# Designing a minibinder against CheX

The surface covered by this binder lay mostly on the helices of the chemotaxis phosphatase CheX from Georgenia, where methionine, leucine and valine side chains sat among charged groups and neighbouring loops.

Target sequence: MTATMADHVVTIAQDMFTAMIDGEPGLLTDRADDVVVLTEPVRAWVEIEGELPVRTVVATGRDTADRIARALLDMGPGEPVAVQDLRDALGEIANVIGGNLKGLMTGSNALSLPVVSLDDTQPAGDLVWERSLRWHEAPLVISVWEPDTTTDAKEDTQ

Starting binder, 64 residues: MSPDQIEILKLRRDLFRMFHKKDIDREEVERLFERIEELARRDPGVEEIANQTAYFAARRIGIR

Predicted complex (target, then binder):
């Protein structure tokens, strides 16, 4: 994946948050020069299968994930977020971002179901790029990976 | 994103909120699909997004 695709993914995420979560632009900002520390990290991802397979990963802290879920699901501030609702919300975010990225790619591609990890696990693969963002000043990281079962990502360039 | 692309995202959000409630209103789902199809017929720029949204919703209803 190129840097151009990375910029598109960030734009997709910003538009998604505007349309589905915030109701206004400017609350998800690109802060690539910040050092990012996620407290109680959670991750959601999807994979785009095809000639150029990629995995799109969204990662943030647990408190931030709860706040995002409340906004997406039209819940009240501070309302407790059940674990399944958190999984559903994070998965939907990854699905929307990945699905829109798929729409920018050439060729016939398939989008996987979203996977959510609440225990700081991450799937195997090679990082292509990542971007550190801020949502209401809380860190949120979007990254793109080459899954280790992809094309010749199996190629032996170590 | 175009206004039509933004509308598709909002339709997707409405479907997601409906599925979260686990109180699926089939008439409302059908209305949302009809709107999605109308946008896709009228605006080639949103056809893929509209198809992805319909595919997602059908899987949630038919699978779950």
């Amino acid at each position: 994946m190129t840097a151009t695709m990375a910029d598109h993914v960030v734009t997709i995420a910003q538009d998604m948050f505007t349309a589905m979560i915030d109701g206004e632009p400017g609350l998800l900002t690109d802060r690539a020069d910040d050092v990012v520390v996620l407290t109680e990290p959670v991750r959601a991802w999807v994979e785009i299968e095809g000639e150029l397979p990629v995995r799109t990963v969204v990662a943030t802290g647990r408190d931030t994930a709860d706040r995002i879920a409340r906004a997406l699901l039209d819940m009240g501030p501070g309302e407790p977020v059940a674990v399944q609702d958190l999984r559903d919300a994070l998965g939907e975010i990854a699905n929307v971002i990945g699905g829109n990225l798929k729409g920018l790619m050439t060729g016939s591609n398939a989008l996987s179901l979203p996977v959510v990890s609440l225990d700081d696990t991450q799937p195997a693969g090679d990082l292509v790029w990542e971007r550190s963002l801020r949502w209401h000043e809380a860190p949120l990281v979007i990254s793109v990976w080459e899954p280790d079962t992809t094309t010749d990502a199996k190629e032996d360039t170590q | 994103m175009s206004p039509d692309q933004i509308e598709i995202l909002k339709l997707r959000r409405d479907l997601f909120r409906m599925f979260h409630k686990k109180d699926i209103d089939r008439e409302e789902v059908e209305r949302l699909f009809e709107r999605i199809e109308e946008l896709a017929r009228r605006d080639p720029g949103v056809e893929e997004i509209a198809n992805q949204t319909a595919y997602f919703a059908a899987r949630r209803i038919g699978i779950r």

All structures, and every gain, loss or tie in binding, were computed rather than measured. Each design was compared with its parent, the best design up to that point. Mutations always refer to the binder, and the partners they touched belong to the target.

## 1. Arg17→Asp + Phe56→Gln

Arg17, in the binder's first helix, hydrogen-bonded to the backbone of target Ala71 and Leu72 and lay against Leu73 and Asp74. Phe56, in helix 3, grazed Glu92 and Asn95. Adding both mutations was predicted to weaken binding, and no reliable pose emerged. Aspartate cannot donate arginine's hydrogen bonds and might repel Asp74, though either mutation could have been responsible.

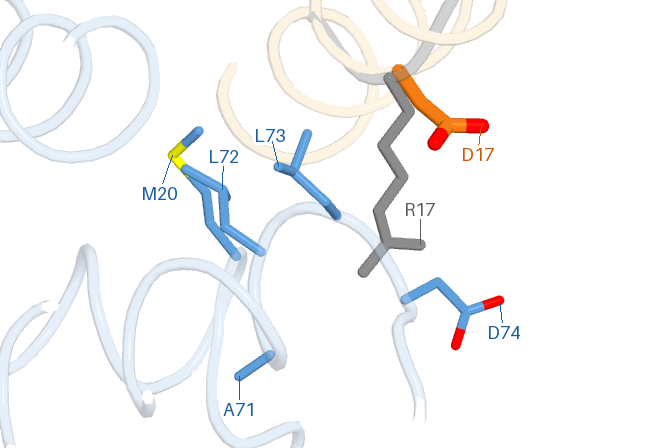
Arg17→Asp near target Ala71 to Asp74, with the old side chain gray, the new one orange and target residues blue. Here and below, any dashes link polar atoms that lie close in one sampled model; some don't hold up in repeat predictions, and the text doesn't count them.

## 2. Gln52→Glu

Gln52, in helix 3, had no steady partner. Introducing glutamate gave no real shift in predicted binding. Glu52 only brushed target Asn95, Gly99 and Leu111, while binder Ile49 gained contact with Asn100 and Arg12 lost its hydrogen bond to Asn95. These small changes may have cancelled.

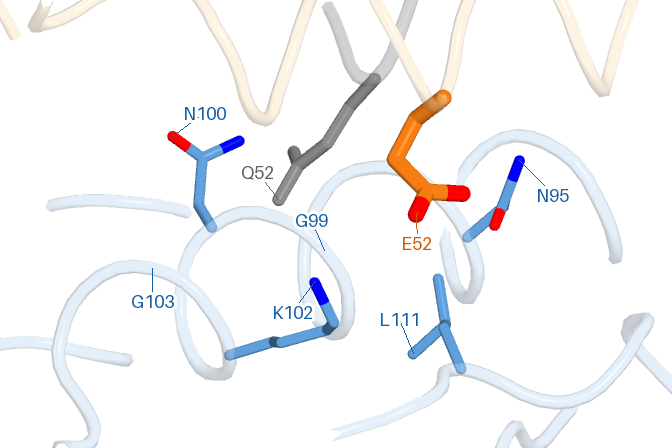
Gln52→Glu with target Asn95, Gly99 and Leu111.

## 3. Met1→Ile + Arg17→Asp

Met1, on the binder's opening loop, touched target Asp15 and hydrogen-bonded to it through its backbone, while Arg17 held the Ala71–Asp74 stretch. Predicted affinity was greatly lowered, with no trustworthy pose. Asp17 was the common suspect in this design and the first, but it had not been tested alone.

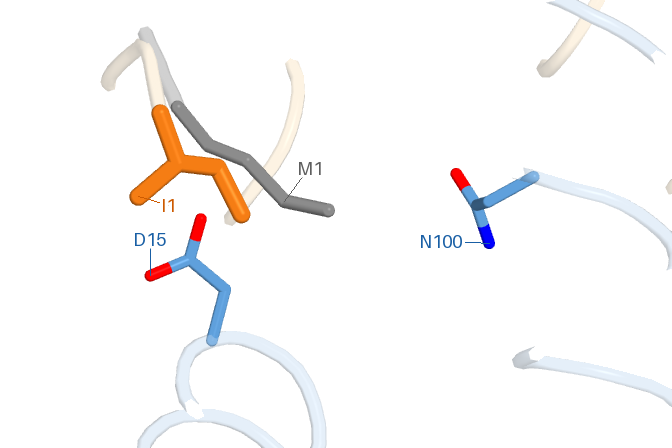
Met1→Ile, laid onto the parent's pose, with target Asp15 and Asn100.

## 4. Arg12→Leu + His20→Arg

In helix 1, Arg12 lay against target Met20 and Val96, formed a salt bridge with Glu92 and hydrogen-bonded to Asn95. His20 touched Leu73 and hydrogen-bonded to Asp85. With both mutations in place, modelled binding stayed about level. Leu12 made only faint contacts, but Arg20 formed salt bridges with Glu79 and Asp85, possibly offsetting the loss.

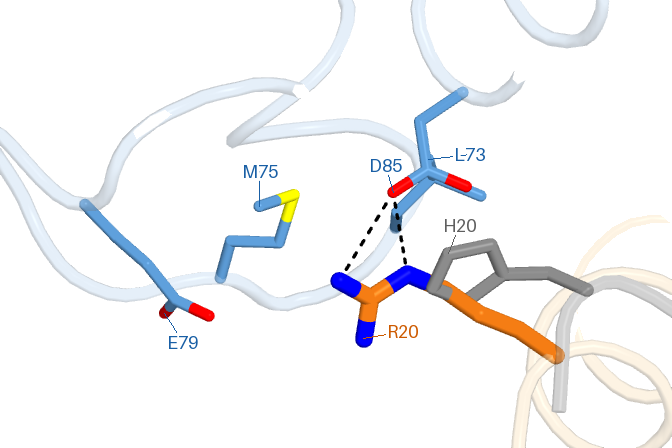
His20→Arg with target Leu73, Met75, Glu79 and Asp85.

## 5. Phe16→Pro

Phe16, in helix 1, nestled among target Leu72, Leu73, Asp88, Ala89 and Glu92. The predicted effect of proline was weaker binding, and the binder could not be placed with confidence. Proline removes the aromatic ring and interrupts a helix's backbone hydrogen bonds, so both packing and shape probably suffered.

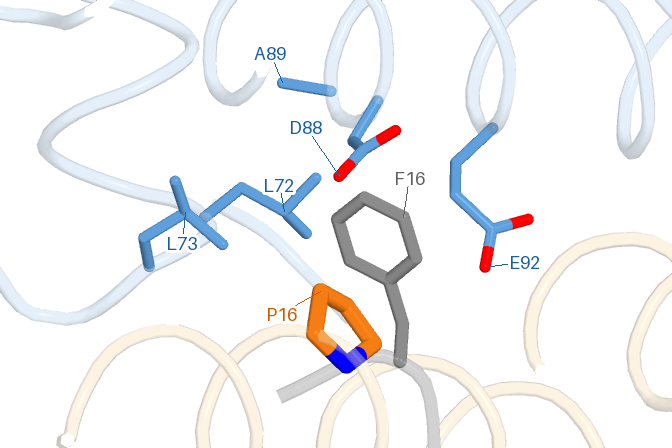
Phe16→Pro with target Leu72, Leu73, Asp88, Ala89 and Glu92.

## 6. Arg13→Lys + Phe16→Tyr

Arg13, in helix 1, touched target Met20 and hydrogen-bonded to the Ala19 backbone, while Phe16 sat against Leu72 and Leu73. This pair was expected to leave binding essentially unchanged. Lys13 kept only Met20, and Tyr16 traded the leucines for a hydrogen bond to Glu92. Conserving the charge and the ring apparently sufficed.

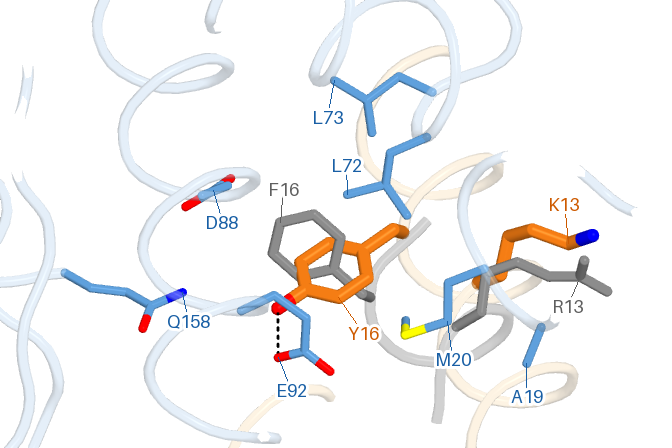
Arg13→Lys + Phe16→Tyr with target Met20, Leu72, Leu73 and Glu92.

## 7. Arg41→Glu + Glu48→Asn

Arg41, in helix 2, had no lasting target contact, and Glu48, in helix 3, formed a salt bridge with target Lys102. Adding these mutations made little difference to predicted binding. Glu41 stayed clear of the target and Asn48 still touched Lys102, suggesting that the salt bridge was dispensable.

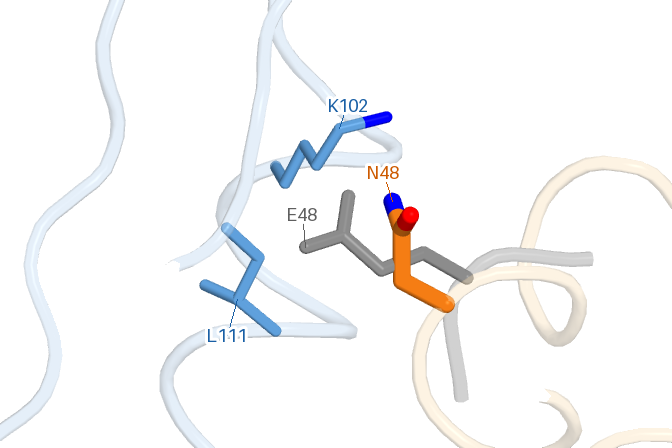
Glu48→Asn with target Lys102 and Leu111, the parent laid onto the new pose.

## 8. Leu9→Tyr

Leu9, in helix 1, occupied a hydrophobic patch of target Met16, Ala19, Met20 and Val96. Introducing tyrosine brought a large improvement in predicted binding, and this design became the parent. Tyr9 kept those partners, reached Asp15 and hydrogen-bonded to Asn100, while binder His20 gained a hydrogen bond to Asp88. The larger ring probably filled the patch better, with its hydroxyl suited to the polar rim.

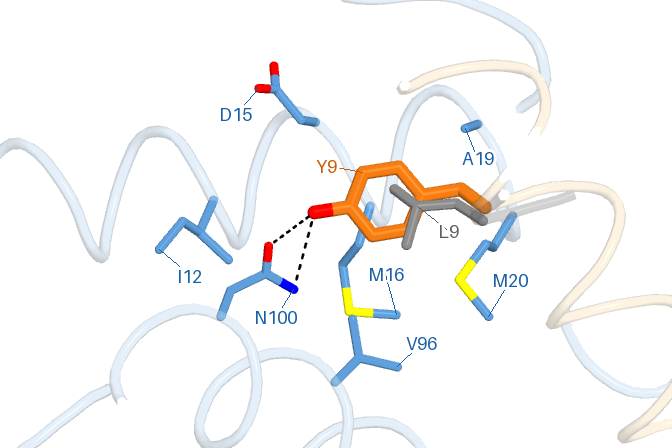
Leu9→Tyr with target Asp15, Met16, Ala19, Met20, Val96 and Asn100.

## 9. Ile6→Arg + Gln52→Glu

Ile6, in helix 1, skimmed target Ala19, and Gln52 now touched Gly99 and hydrogen-bonded to its backbone. Computed affinity was raised, and both mutations were carried forward. Arg6 remained marginal and Glu52 lost the hydrogen bond, but binder Met1, Arg12 and Phe56 gained contact with Ala19, Met20 and Glu92, respectively. The mutated residues' own contacts did not explain the gain.

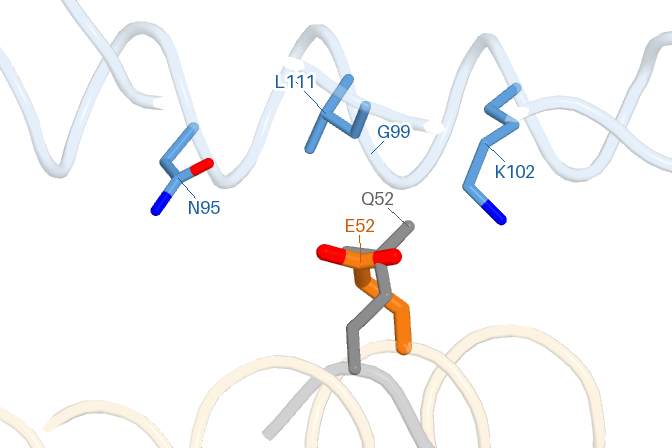
Gln52→Glu with target Asn95, Gly99, Lys102 and Leu111.

## 10. Arg12→Lys + Arg13→Trp

Arg12 touched target Met20 and Val96 and paired with Glu92. Arg13 lay against Met20 and Leu72, hydrogen-bonding to the Met20 backbone. With both replaced, predicted binding fell steeply and no dependable pose remained. Bulky tryptophan was the likelier cause, since lysine keeps the charge, but the two were not separated.

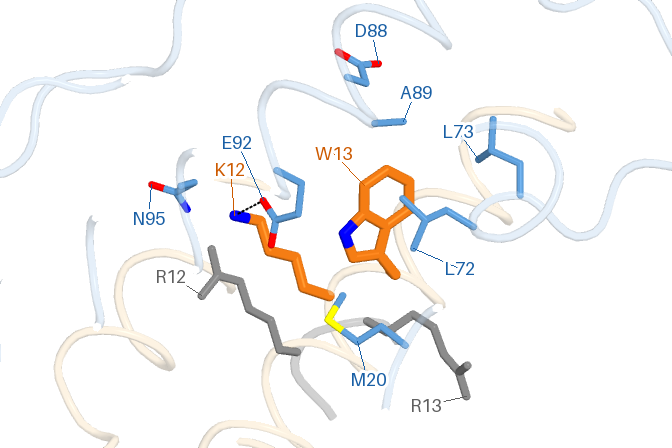
Arg12→Lys + Arg13→Trp with target Met20, Leu72 and Glu92.

## 11. Arg12→Leu + Glu52→Pro

Arg12 supplied the salt bridge to target Glu92, and Glu52 rested against Gly99. The predicted effect of these mutations was much weaker binding. Leu12 lost the bridge, Pro52 touched Gly99 and Leu111, and binder Arg13 lost its backbone hydrogen bond. Proline may have distorted helix 3, and Leu12 lacked the Arg20 that had accompanied it in design 4.

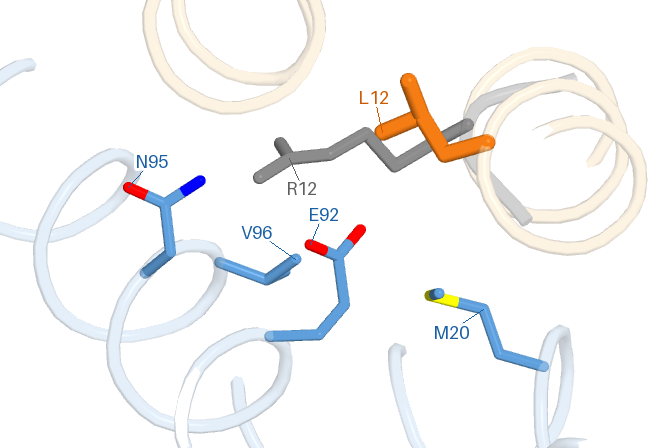
Arg12→Leu with target Met20, Glu92, Asn95 and Val96.

## 12. Arg6→Glu + Ile61→Met

Arg6 just reached target Ala19, and Ile61, in helix 3, had no regular partner. These mutations were estimated to leave binding about the same. The new residues were equally peripheral, which probably explained why even a charge reversal was tolerated.

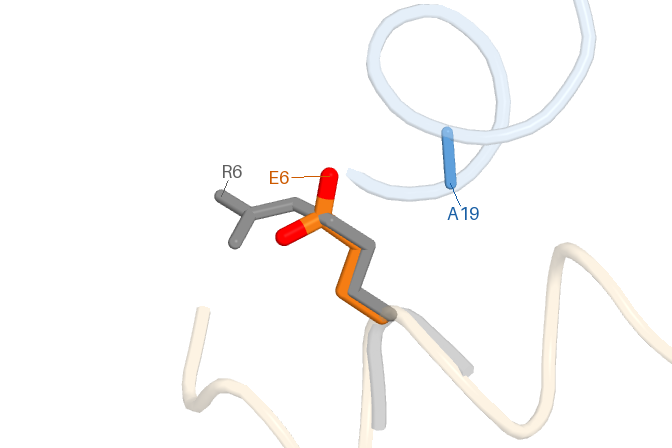
Arg6→Glu beside target Ala19.

## 13. Tyr9→Leu

Tyr9 covered target Asp15, Met16, Ala19, Met20 and Val96. Restoring leucine was expected to weaken binding. Leu9 missed Met16 and Val96, and binder Arg13 lost its hydrogen bond to Met20. The parent's Tyr9 no longer showed the Asn100 hydrogen bond, so its advantage probably came largely from packing.

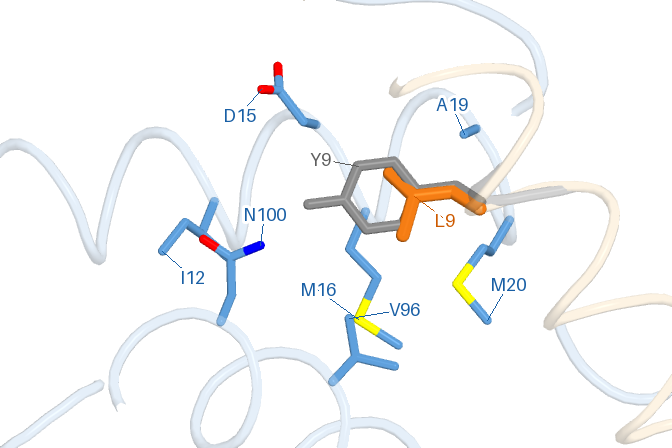
Tyr9→Leu with target Met16, Ala19, Met20 and Val96.

## 14. Lys21→Arg + Glu48→Asn

Lys21, in helix 1, had no steady contact, and Glu48 now touched target Gly103. Introducing the pair improved predicted binding, making this the new parent. Arg21 remained unengaged, but Asn48 hydrogen-bonded to the Asn100 backbone, and binder Arg59 to that of Leu111. Helix 3 may have seated better, although neither mutation was isolated and Asn48 had brought no gain in design 7.

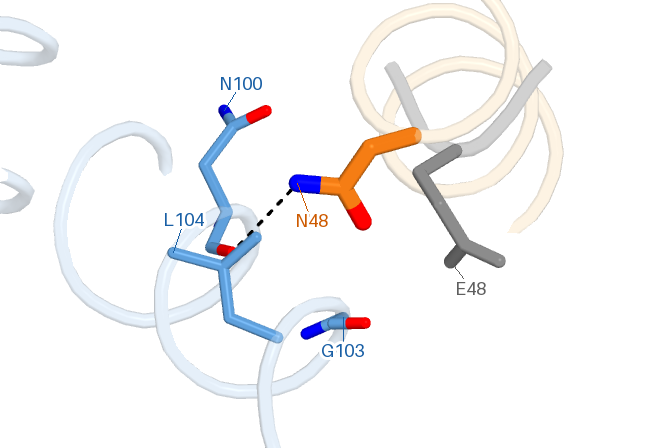
Glu48→Asn with target Asn100, Gly103 and Leu104.

## 15. Arg17→Ala

Arg17 hydrogen-bonded to the backbone of target Ala71 and Leu72 and touched Asp74. Modelled affinity was lowered with alanine. Ala17 made no steady contact, and a new hydrogen bond from binder Arg13 to Ala71 did not make up for it. This single mutation suggested that losing arginine's reach and donors was costly even without aspartate's negative charge.

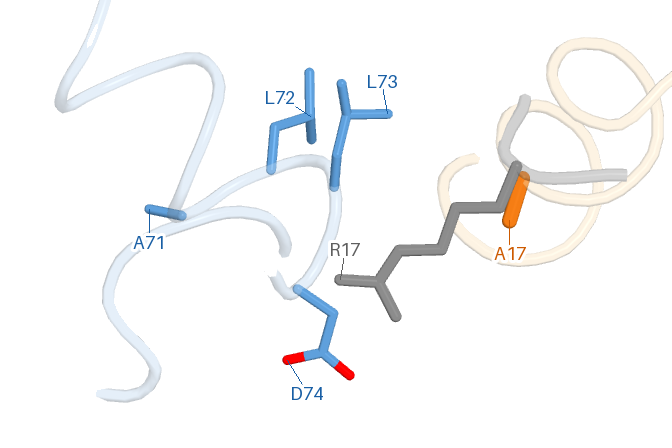
Arg17→Ala with target Ala71, Leu72, Leu73 and Asp74.

## 16. Arg6→Glu + Tyr55→Glu

Arg6 grazed target Thr18, Ala19 and Gly23. Tyr55, in helix 3, lay against Leu111 and hydrogen-bonded to its backbone. With both glutamates in place, predicted binding held roughly level, so the parent was kept. Glu55 formed a salt bridge with Lys102, perhaps compensating for the Leu111 contacts lost by both Tyr55 and binder Arg59.

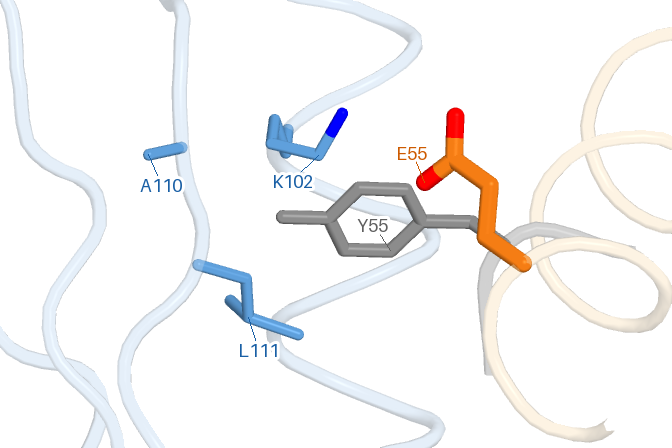
Tyr55→Glu with target Lys102, Ala110 and Leu111.

## 17. Lys10→Leu + Arg13→Phe

Lys10, in helix 1, brushed target Ala19, while Arg13 touched Met20 and Leu72 and hydrogen-bonded to the Met20 backbone. The computed effect was far weaker binding. Leu10 stayed marginal, and Phe13 kept the packing without the hydrogen bond. Lys13 had also lacked such a bond, so lost charge or added bulk seemed likelier causes, with Leu10's share unknown.

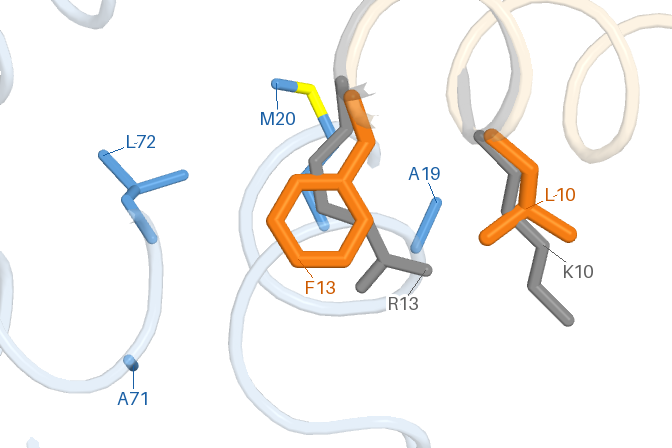
Lys10→Leu + Arg13→Phe with target Ala19, Met20, Ala71 and Leu72.

## 18. Met1→Tyr + Arg59→Val

Met1 lay across target Asp15, Thr18 and Ala19, and Arg59, in helix 3, hydrogen-bonded to the Leu111 backbone. This pair was predicted to weaken binding greatly. Tyr1 only skimmed Asp15, and Val59 lost contact. Design 16 had tolerated losing Arg59's bond, so the lost Met1 packing or valine's low helix propensity may have mattered more.

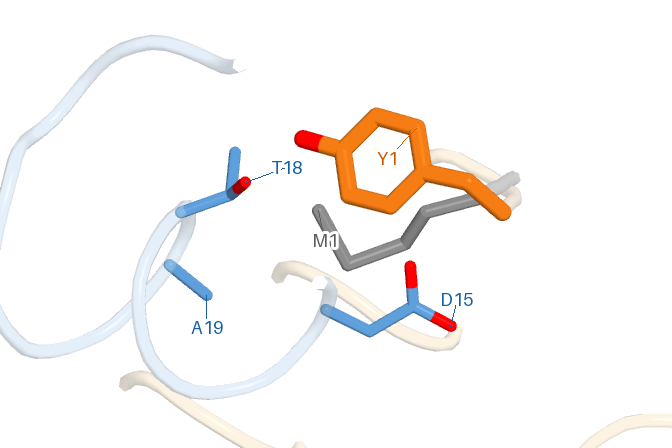
Met1→Tyr with target Asp15, Thr18 and Ala19.

## The best design

Design 14 was the best, carrying Ile6→Arg + Leu9→Tyr + Lys21→Arg + Glu48→Asn + Gln52→Glu. It had a confidently modelled interface and was predicted to bind far better than the starting binder.

Final sequence: MSPDQREIYKLRRDLFRMFHRKDIDREEVERLFERIEELARRDPGVENIANETAYFAARRIGIR

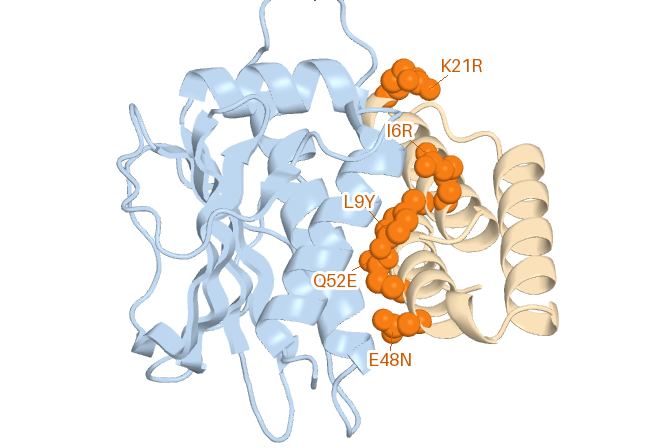
The final complex, with the target pale blue, the binder pale orange and side chains differing from the start as orange spheres.

## What the predictions favored

Binder helix 1 carried most of the interface. The clearest preferences were tyrosine at position 9, covering target Met16, Ala19, Met20 and Val96, and arginine at 17, reaching the Ala71 and Leu72 backbone. The predictions also favored an aromatic ring at 16, a flexible cation at 13, and Arg12 opposite Glu92. Histidine or arginine at 20 suited the acidic patch around Asp85.

At the edges, the best design kept Met1 over target Asp15, Thr18 and Ala19, with helix 3 offering polar side chains: Asn48 and Glu52 near Asn100, and Tyr55 and Arg59 toward Leu111. Binder positions 6, 41 and 61 appeared tolerant.

The predictions argued against smaller residues at 9 or 17 and proline at 16. With less certainty, because these came in paired mutations, they also disfavored proline at 52, aromatics at 13, and replacing Met1 or putting valine at 59.